Q: The target is a bacterial acylphosphatase: MTRSYHCVVTGKVQGVFFRAWVNDQAVALNLNGWVRNLNDGKIEVLLQGDEAKVAEMRTRLLVGPPLSQVADLKCEWMDYDTEHKGFEIR

The starting minibinder is: QNHHLTRQQRKQQIINQLDDLAAPKLAKFKRDNREELKGREASDTKVPLVMKFYITMQAEFDALFEEKLQ

Here is the predicted structure of the unmutated complex.
Amino acid sequence: MTRSYHCVVTGKVQGVFFRAWVNDQAVALNLNGWVRNLNDGKIEVLLQGDEAKVAEMRTRLLVGPPLSQVADLKCEWMDYDTEHKGFEIR
Amino acid sequence: QNHHLTRQQRKQQIINQLDDLAAPKLAKFKRDNREELKGREASDTKVPLVMKFYITMQAEFDALFEEKLQ
């Protein structure tokens, strides 16, 4: 683990338990980082861990929890970031 | 510090806290249904059991929201 994967999720994604769902999925994939709501109605996710598991998490983010409607997902790798030792909801 | 909030602002505060309330319920749901969910990833949001769980949580949130906005 040397990099962070930063994603912004757009759509009907707040008020549908998206952050709790992300936390559950990330823990199951042994990924660290955090998820938070943005003031503009989007969700921000930071992921650290095995690249194959990060790729799987990205695939899951395109679907989201059952009552969500993901319209767009924009992700990028970040080369310099603080190491996270667990996953948290912010 | 602004003590007065509109109904929409109060709703947004509750929405921001929603996932903290939901996280332990989701953990319990997965624990209680481990065998039925085995081999089906939790990301399969079209599984009827998972869909029902989320619909039920949404109904509970809606009821709680009405209580807190009194």
């Amino acid at each position: 683990m040397t990099r962070s994967y930063h994603c912004v999720v757009t759509g009907k994604v707040q008020g549908v338990f998206f952050r709790a769902w992300v936390n559950d999925q990330a823990v199951a994939l042994n990924l660290n980082g955090w998820v938070r709501n943005l003031n503009d109605g989007k969700i921000e996710v930071l992921l650290q861990g095995d690249e194959a598991k990060v790729a799987e998490m990205r695939t899951r983010l395109l679907v989201g929890p059952p009552l969500s409607q993901v319209a767009d997902l924009k992700c990028e790798w970040m080369d310099y970031d603080t190491e996270h030792k667990g996953f948290e909801i912010r | 510090q602004n003590h007065h909030l509109t109904r929409q602002q109060r709703k947004q505060q509750i929405i921001n806290q929603l996932d903290d309330l939901a996280a332990p319920k989701l953990a319990k749901f997965k624990r209680d249904n481990r065998e039925e969910l085995k081999g089906r990833e939790a990301s399969d949001t079209k599984v009827p059991l998972v869909m029902k769980f989320y619909i039920t949580m949404q109904a509970e949130f809606d009821a709680l929201f009405e209580e807190k906005l009194q």

A: Every structure and binding verdict here comes from prediction rather than measurement.

Q: Binder E41 and V50 graze target R60 and P66, respectively. Should I expect E41->V/V50->A to leave binding intact, or change it?

A: Change it, much for the worse, by prediction. Neither new residue keeps a steady contact, though losing such light touches hardly explains the drop.

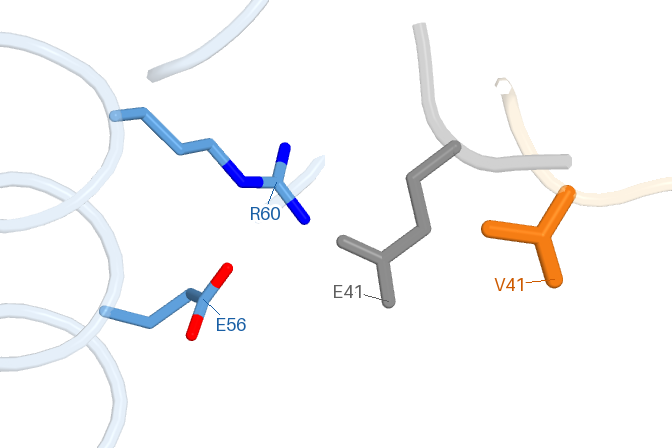
E41->V near target E56 and R60, with the old side chain gray, the new one orange and target residues blue. Each close-up shows one of several predicted models, with close polar atoms joined by dashes; some don't hold up in repeat predictions, and the text doesn't count them.

Q: Binder Q58, in helix 2, rests against target F17 and L67. Which way does affinity move with E41->D/Q58->D?

A: Downward, in the model. D58 keeps those contacts, while D41 hydrogen-bonds to target Q25 but approaches target D24. Charge beside greasy residues and repulsion between acids may both hurt.

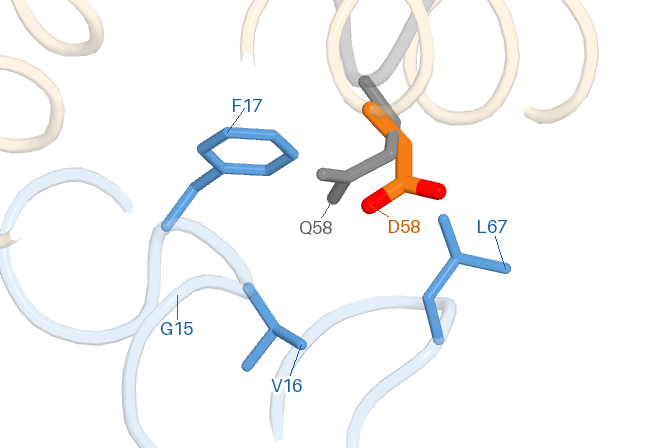
Q58->D beside target F17 and L67.

Q: In helix 1, L18 brushes target F17. D19 hydrogen-bonds to the backbone of target F18, R19 and A20 and forms a salt bridge with that arginine. Is L18->V/D19->V an improvement?

A: No, a large predicted step backward, with no reliable placement of the binder. Valine cannot accept backbone hydrogen bonds as a carboxylate does, a likely cause, though V18 may contribute.

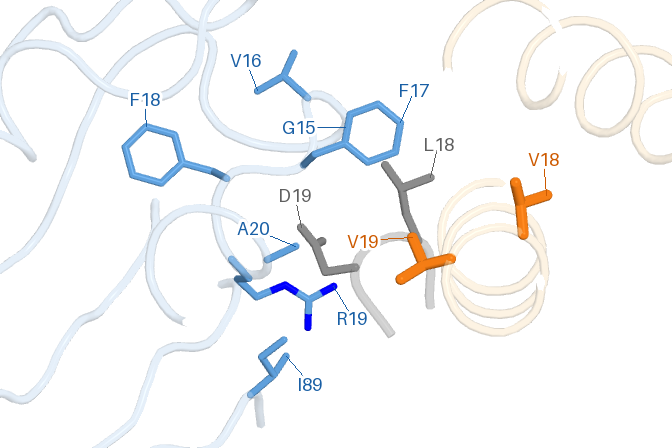
L18->V/D19->V overlaid on the earlier pose, near target F17, F18, R19 and A20.

Q: Binder K30 forms a salt bridge with target D24. Would D19->F/K30->R/Q58->F leave binding intact?

A: No, predicted binding is far worse, and the docking is uncertain. Losing the D19 carboxylate is again a suspect, but the three effects cannot be separated.

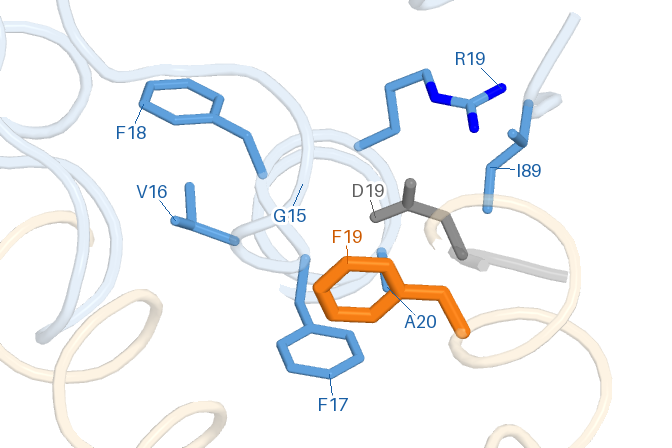
D19->F overlaid on the earlier pose, near target G15 through A20.

Q: Binder D20 lightly touches target I89. Where does affinity go with D20->N/K30->D?

A: Downward, by prediction. N20 keeps that touch, but D30 faces target D24, probably turning attraction into repulsion.

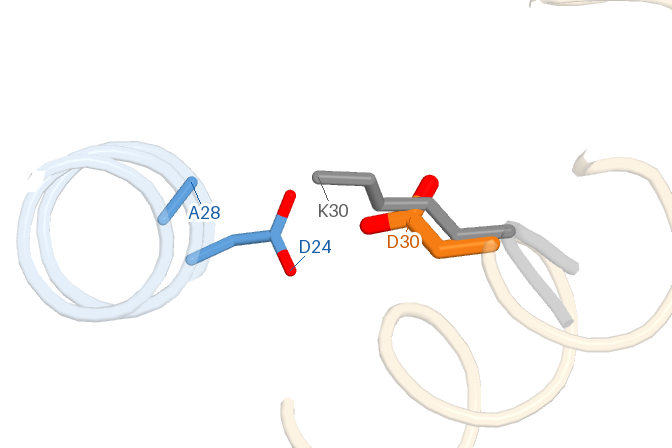
K30->D near target D24 and A28.

Q: In the binder's loop, S43 lies against target R60, and V47 has no steady partner. Does S43->L/V47->H improve on the start?

A: Yes, it is a predicted improvement and becomes the current lead. The L43 backbone hydrogen-bonds to target D24 and Q25, while H47 stays unengaged. Binder D19 gains a hydrogen bond to target N37 and loses its salt bridge. The loop may settle better, though neither mutation can take sole credit.

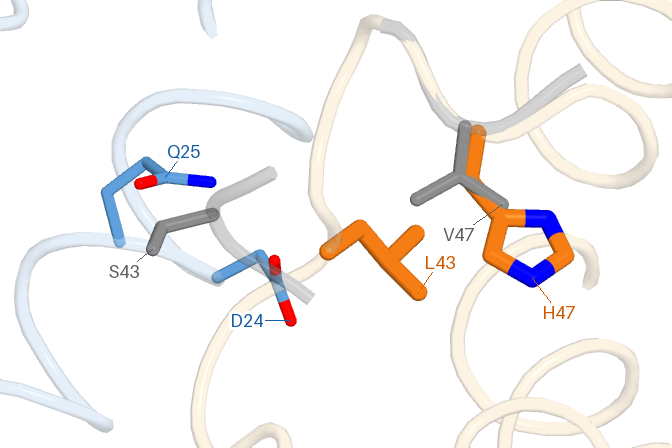
S43->L/V47->H near target D24 and Q25, with the old binder overlaid on the new pose.

Q: In this lead, I15 contacts target Q14, and E41 contacts target A28. Should I expect I15->L/E41->G to change binding?

A: Yes, for the worse in the model. The L15 backbone bonds to target R19, but G41 loses contact, and binder D20 loses a salt bridge to target R19. Glycine may loosen the loop.

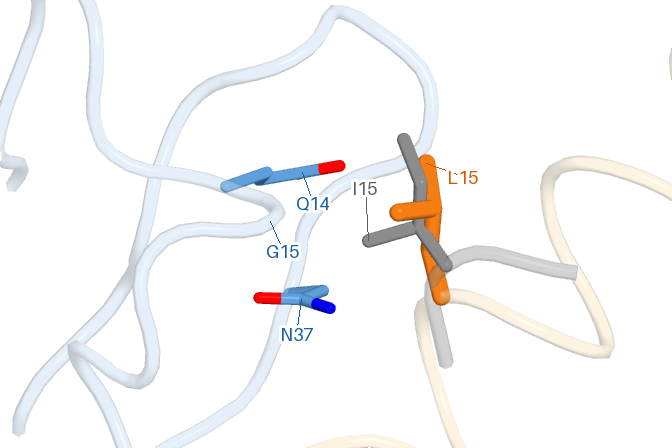
I15->L near target Q14, G15 and N37.

Q: Q8, early in helix 1, has no lasting target contact. Which way does affinity move with Q8->D?

A: Nowhere; predicted affinity stays about level. D8 also finds no partner, and the mutation is not kept.

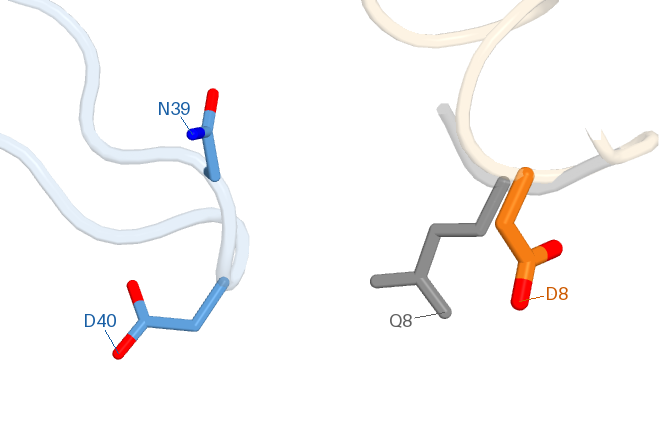
Q8->D with target N39 and D40.

Q: M57, in helix 2, leans on target F17. Is M57->G an improvement over the current lead?

A: Yes, a predicted improvement, and it carries forward. G57 only grazes target F17, while binder L43 now nestles against target D24, Q25 and A28. Removing bulk may let the binder reseat itself.

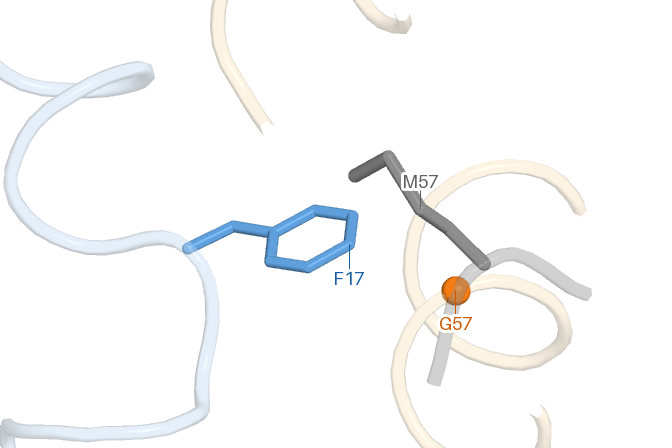
M57->G beside target F17.

Q: Binder P24, in helix 1, makes no steady target contact. Does P24->V leave binding intact?

A: No, modelled binding worsens. V24 has no partner either, but binder L43 loses its packing against target Q25 and A28. Replacing proline may alter the helix's shape.

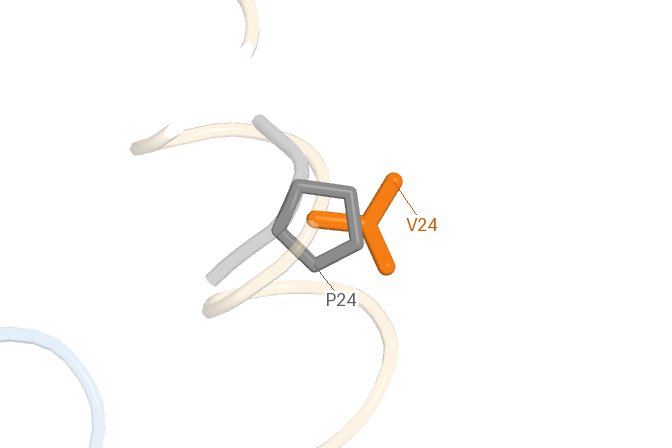
P24->V, with no target residue close enough to draw.

Q: Binder L43 sits against target D24, Q25 and A28, and F61 against target G15. Where does L43->F/F61->E take affinity?

A: Downward, by prediction. F43 keeps its backbone bond to target Q25 but no longer packs there, and E61 meets target G15 and F17. Either the larger side chain in the loop or charge beside an aromatic ring could be responsible.

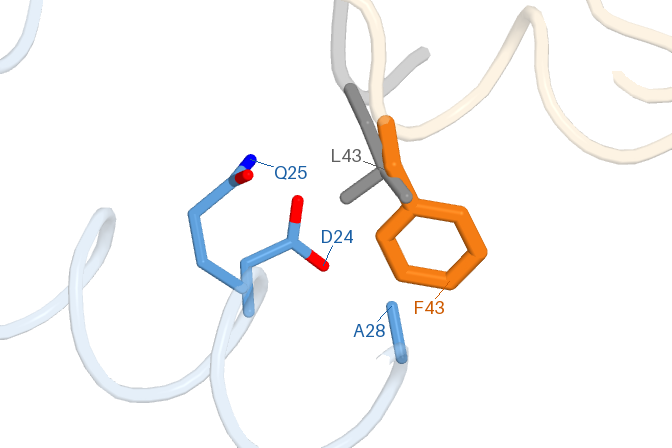
L43->F near target D24, Q25 and A28.

Q: Binder L26 touches target A20 and D24, while Q58 touches target L67 and bonds to the target's G15 backbone. Is the L26->S/L43->N/Q58->M mutant an improvement?

A: No, a large predicted step backward, without a trustworthy binding mode. Plausibly it sacrifices both leucines' packing and the glutamine's hydrogen bond together.

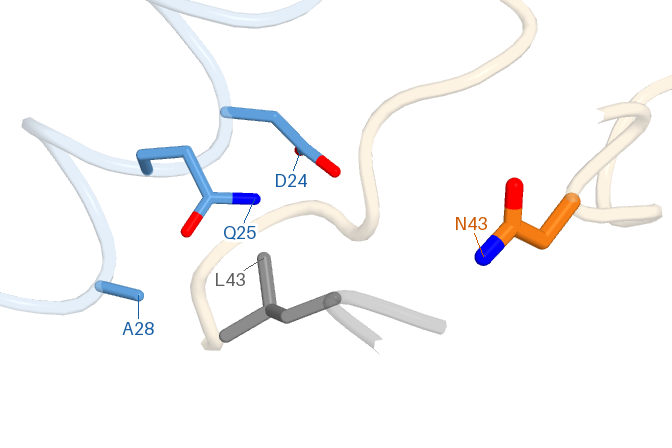
L43->N overlaid on the earlier pose, near target D24, Q25 and A28.

Q: Binder A22 rests on target F17, and A23 skims target A20 and I89. Should I expect A22->G/A23->D to change binding?

A: Yes, much for the worse in the prediction, which cannot place the binder reliably. Glycine may weaken the helix, and aspartate may suit those nonpolar neighbors poorly.

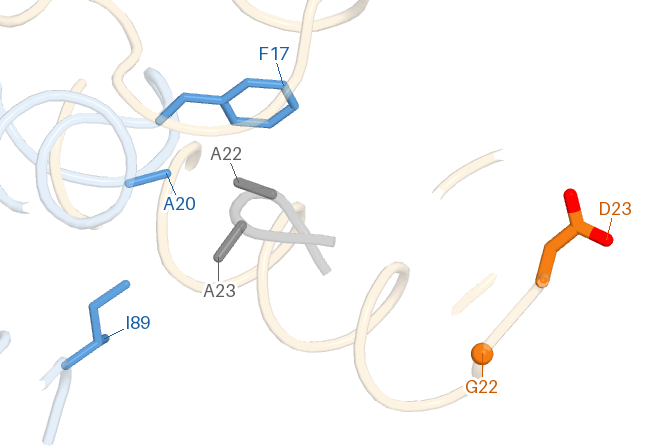
A22->G/A23->D overlaid on the earlier pose, near target F17, A20 and I89.

Q: Binder R7 has no steady partner, and R40 lies near the like-charged target R60. Which way does affinity move with R7->K/R40->N?

A: It stays about put in the model, so the current lead stands. Neither new residue engages the target, suggesting that the repulsion costs little.

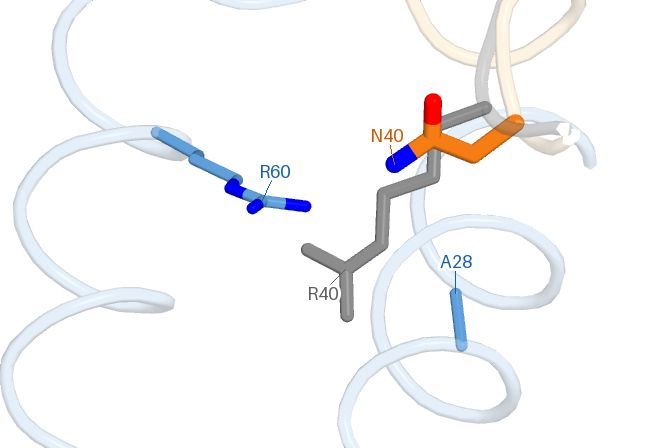
R40->N near target A28 and R60.

Q: Binder D20 forms a salt bridge with target R19, and A22 meets target F17. Is D20->G/A22->E an improvement?

A: No, a predicted step backward. E22 still meets target F17 and bonds to its backbone, but G20 hardly reaches target R19. The lost charge pair may outweigh the new bond.

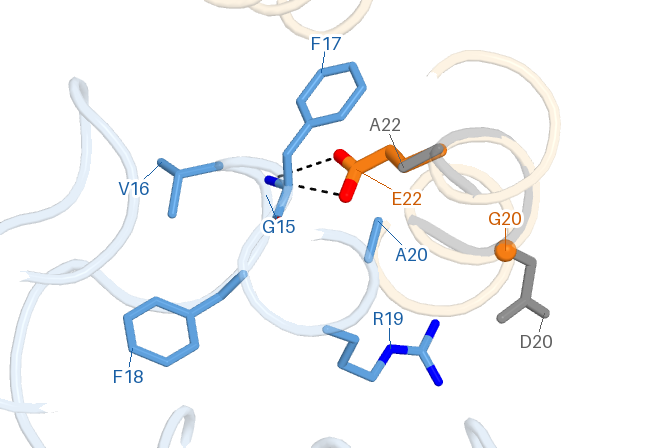
D20->G/A22->E near target F17 and R19.

Q: Binder K30 still pairs with target D24. Would K30->H leave binding intact, or change it?

A: Change it, for the worse, by prediction. H30 touches and hydrogen-bonds to target D24, but a mostly neutral histidine probably cannot replace lysine's charge.

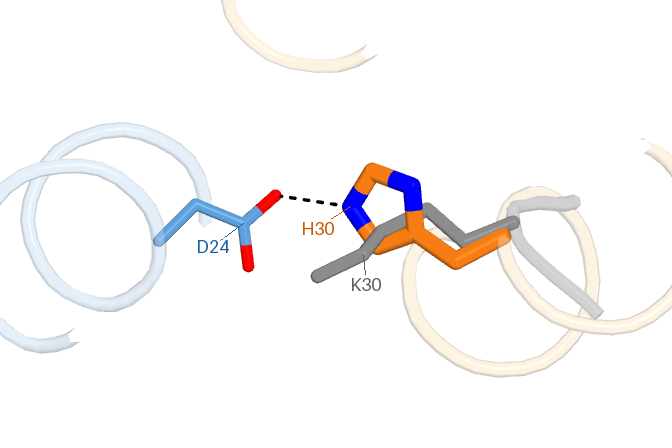
K30->H beside target D24.

Q: And where does affinity go with K30->T, at that same salt bridge?

A: Downward, in the model. T30 makes no steady contact, presumably being too short as well as uncharged.

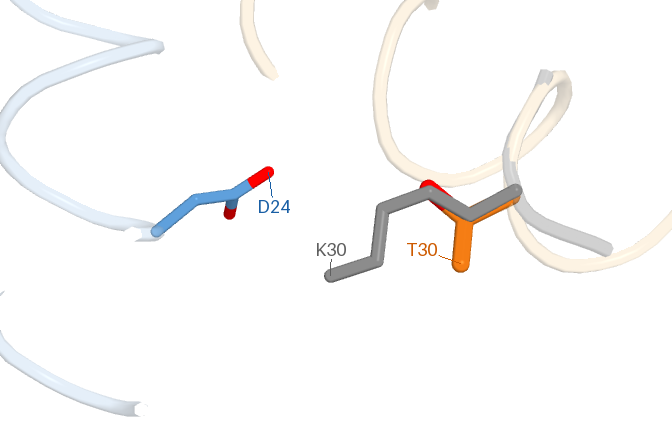
K30->T with target D24.

Q: Binder P24 and E35 lack steady partners, while F61 contacts target G15. Does P24->V/E35->K/F61->L improve on the current lead?

A: Yes, predicted binding improves, and all three carry forward. L61 lies against target F17, while V24 and K35 remain unengaged. That hydrophobic contact is a plausible reason, but no mutant isolates it. Since P24->V alone is unfavorable, its companions apparently offset or alter its effect.

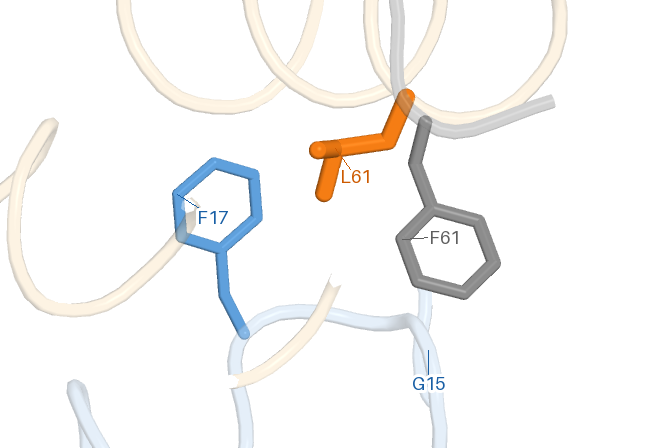
F61->L near target G15 and F17.

Q: Binder T45, in the loop, touches target P66; L49 and L64, in helix 2, have no lasting contact. Should I expect T45->I/L49->A/L64->I to leave binding intact?

A: Yes, roughly intact by prediction, and the mutations are not kept. I45 still touches target P66 and the others stay unengaged, so the interface seems little altered.

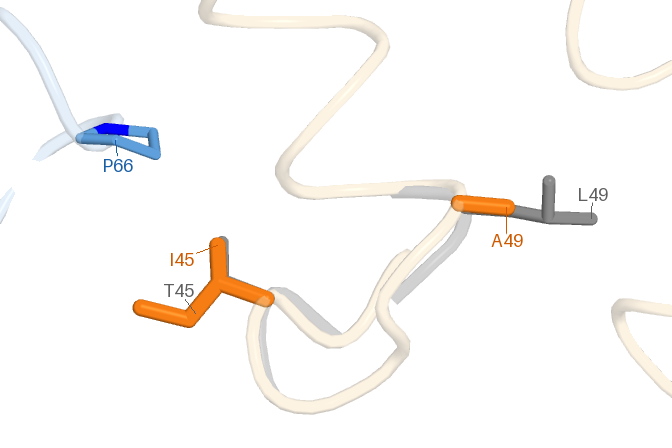
T45->I/L49->A near target P66.

Q: Which design comes out best overall?

A: The one carrying P24->V/E35->K/S43->L/V47->H/M57->G/F61->L. It is predicted to bind far better than the start, with a confidently modelled interface.

Its sequence is: QNHHLTRQQRKQQIINQLDDLAAVKLAKFKRDNRKELKGREALDTKHPLVMKFYITGQAELDALFEEKLQ

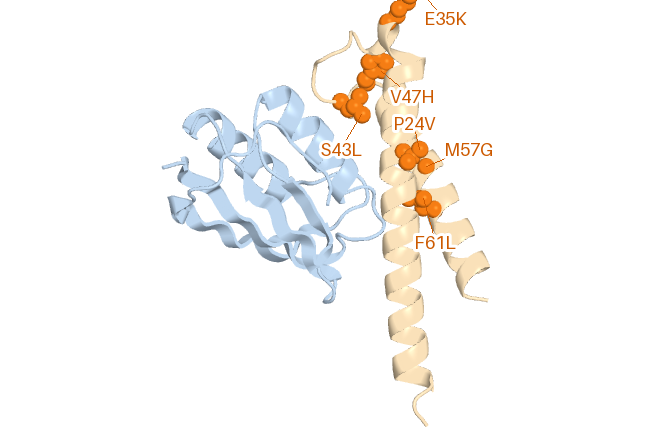
The final complex, with the target pale blue, the binder pale orange and side chains that differ from the start as orange spheres.

Q: What does this target want from a binder?

A: The predictions favor nonpolar cover for target F17, supplied by binder A22, F53, Y54 and L61, with glycine preferred to methionine at 57. Binder T45, M51 and Y54 extend that cover to target P66, and L26 covers target A20.

They also favor polar anchors around this patch: an aspartate at binder 19, bonding to the target's G15 backbone and N37; an acid at 20 for target R19; a lysine at 30 for target D24; and a glutamine at 58 for the target's G15 backbone. The loop does well with leucine at 43, its backbone bonded to target D24 and Q25. Among these anchors, only K30 is tested by single mutations.

The predictions argue against hydrophobic replacements for binder D19, losing the positive charge at 30, and adding acids near target D24 or F17, though most of those warnings rest on combined mutations.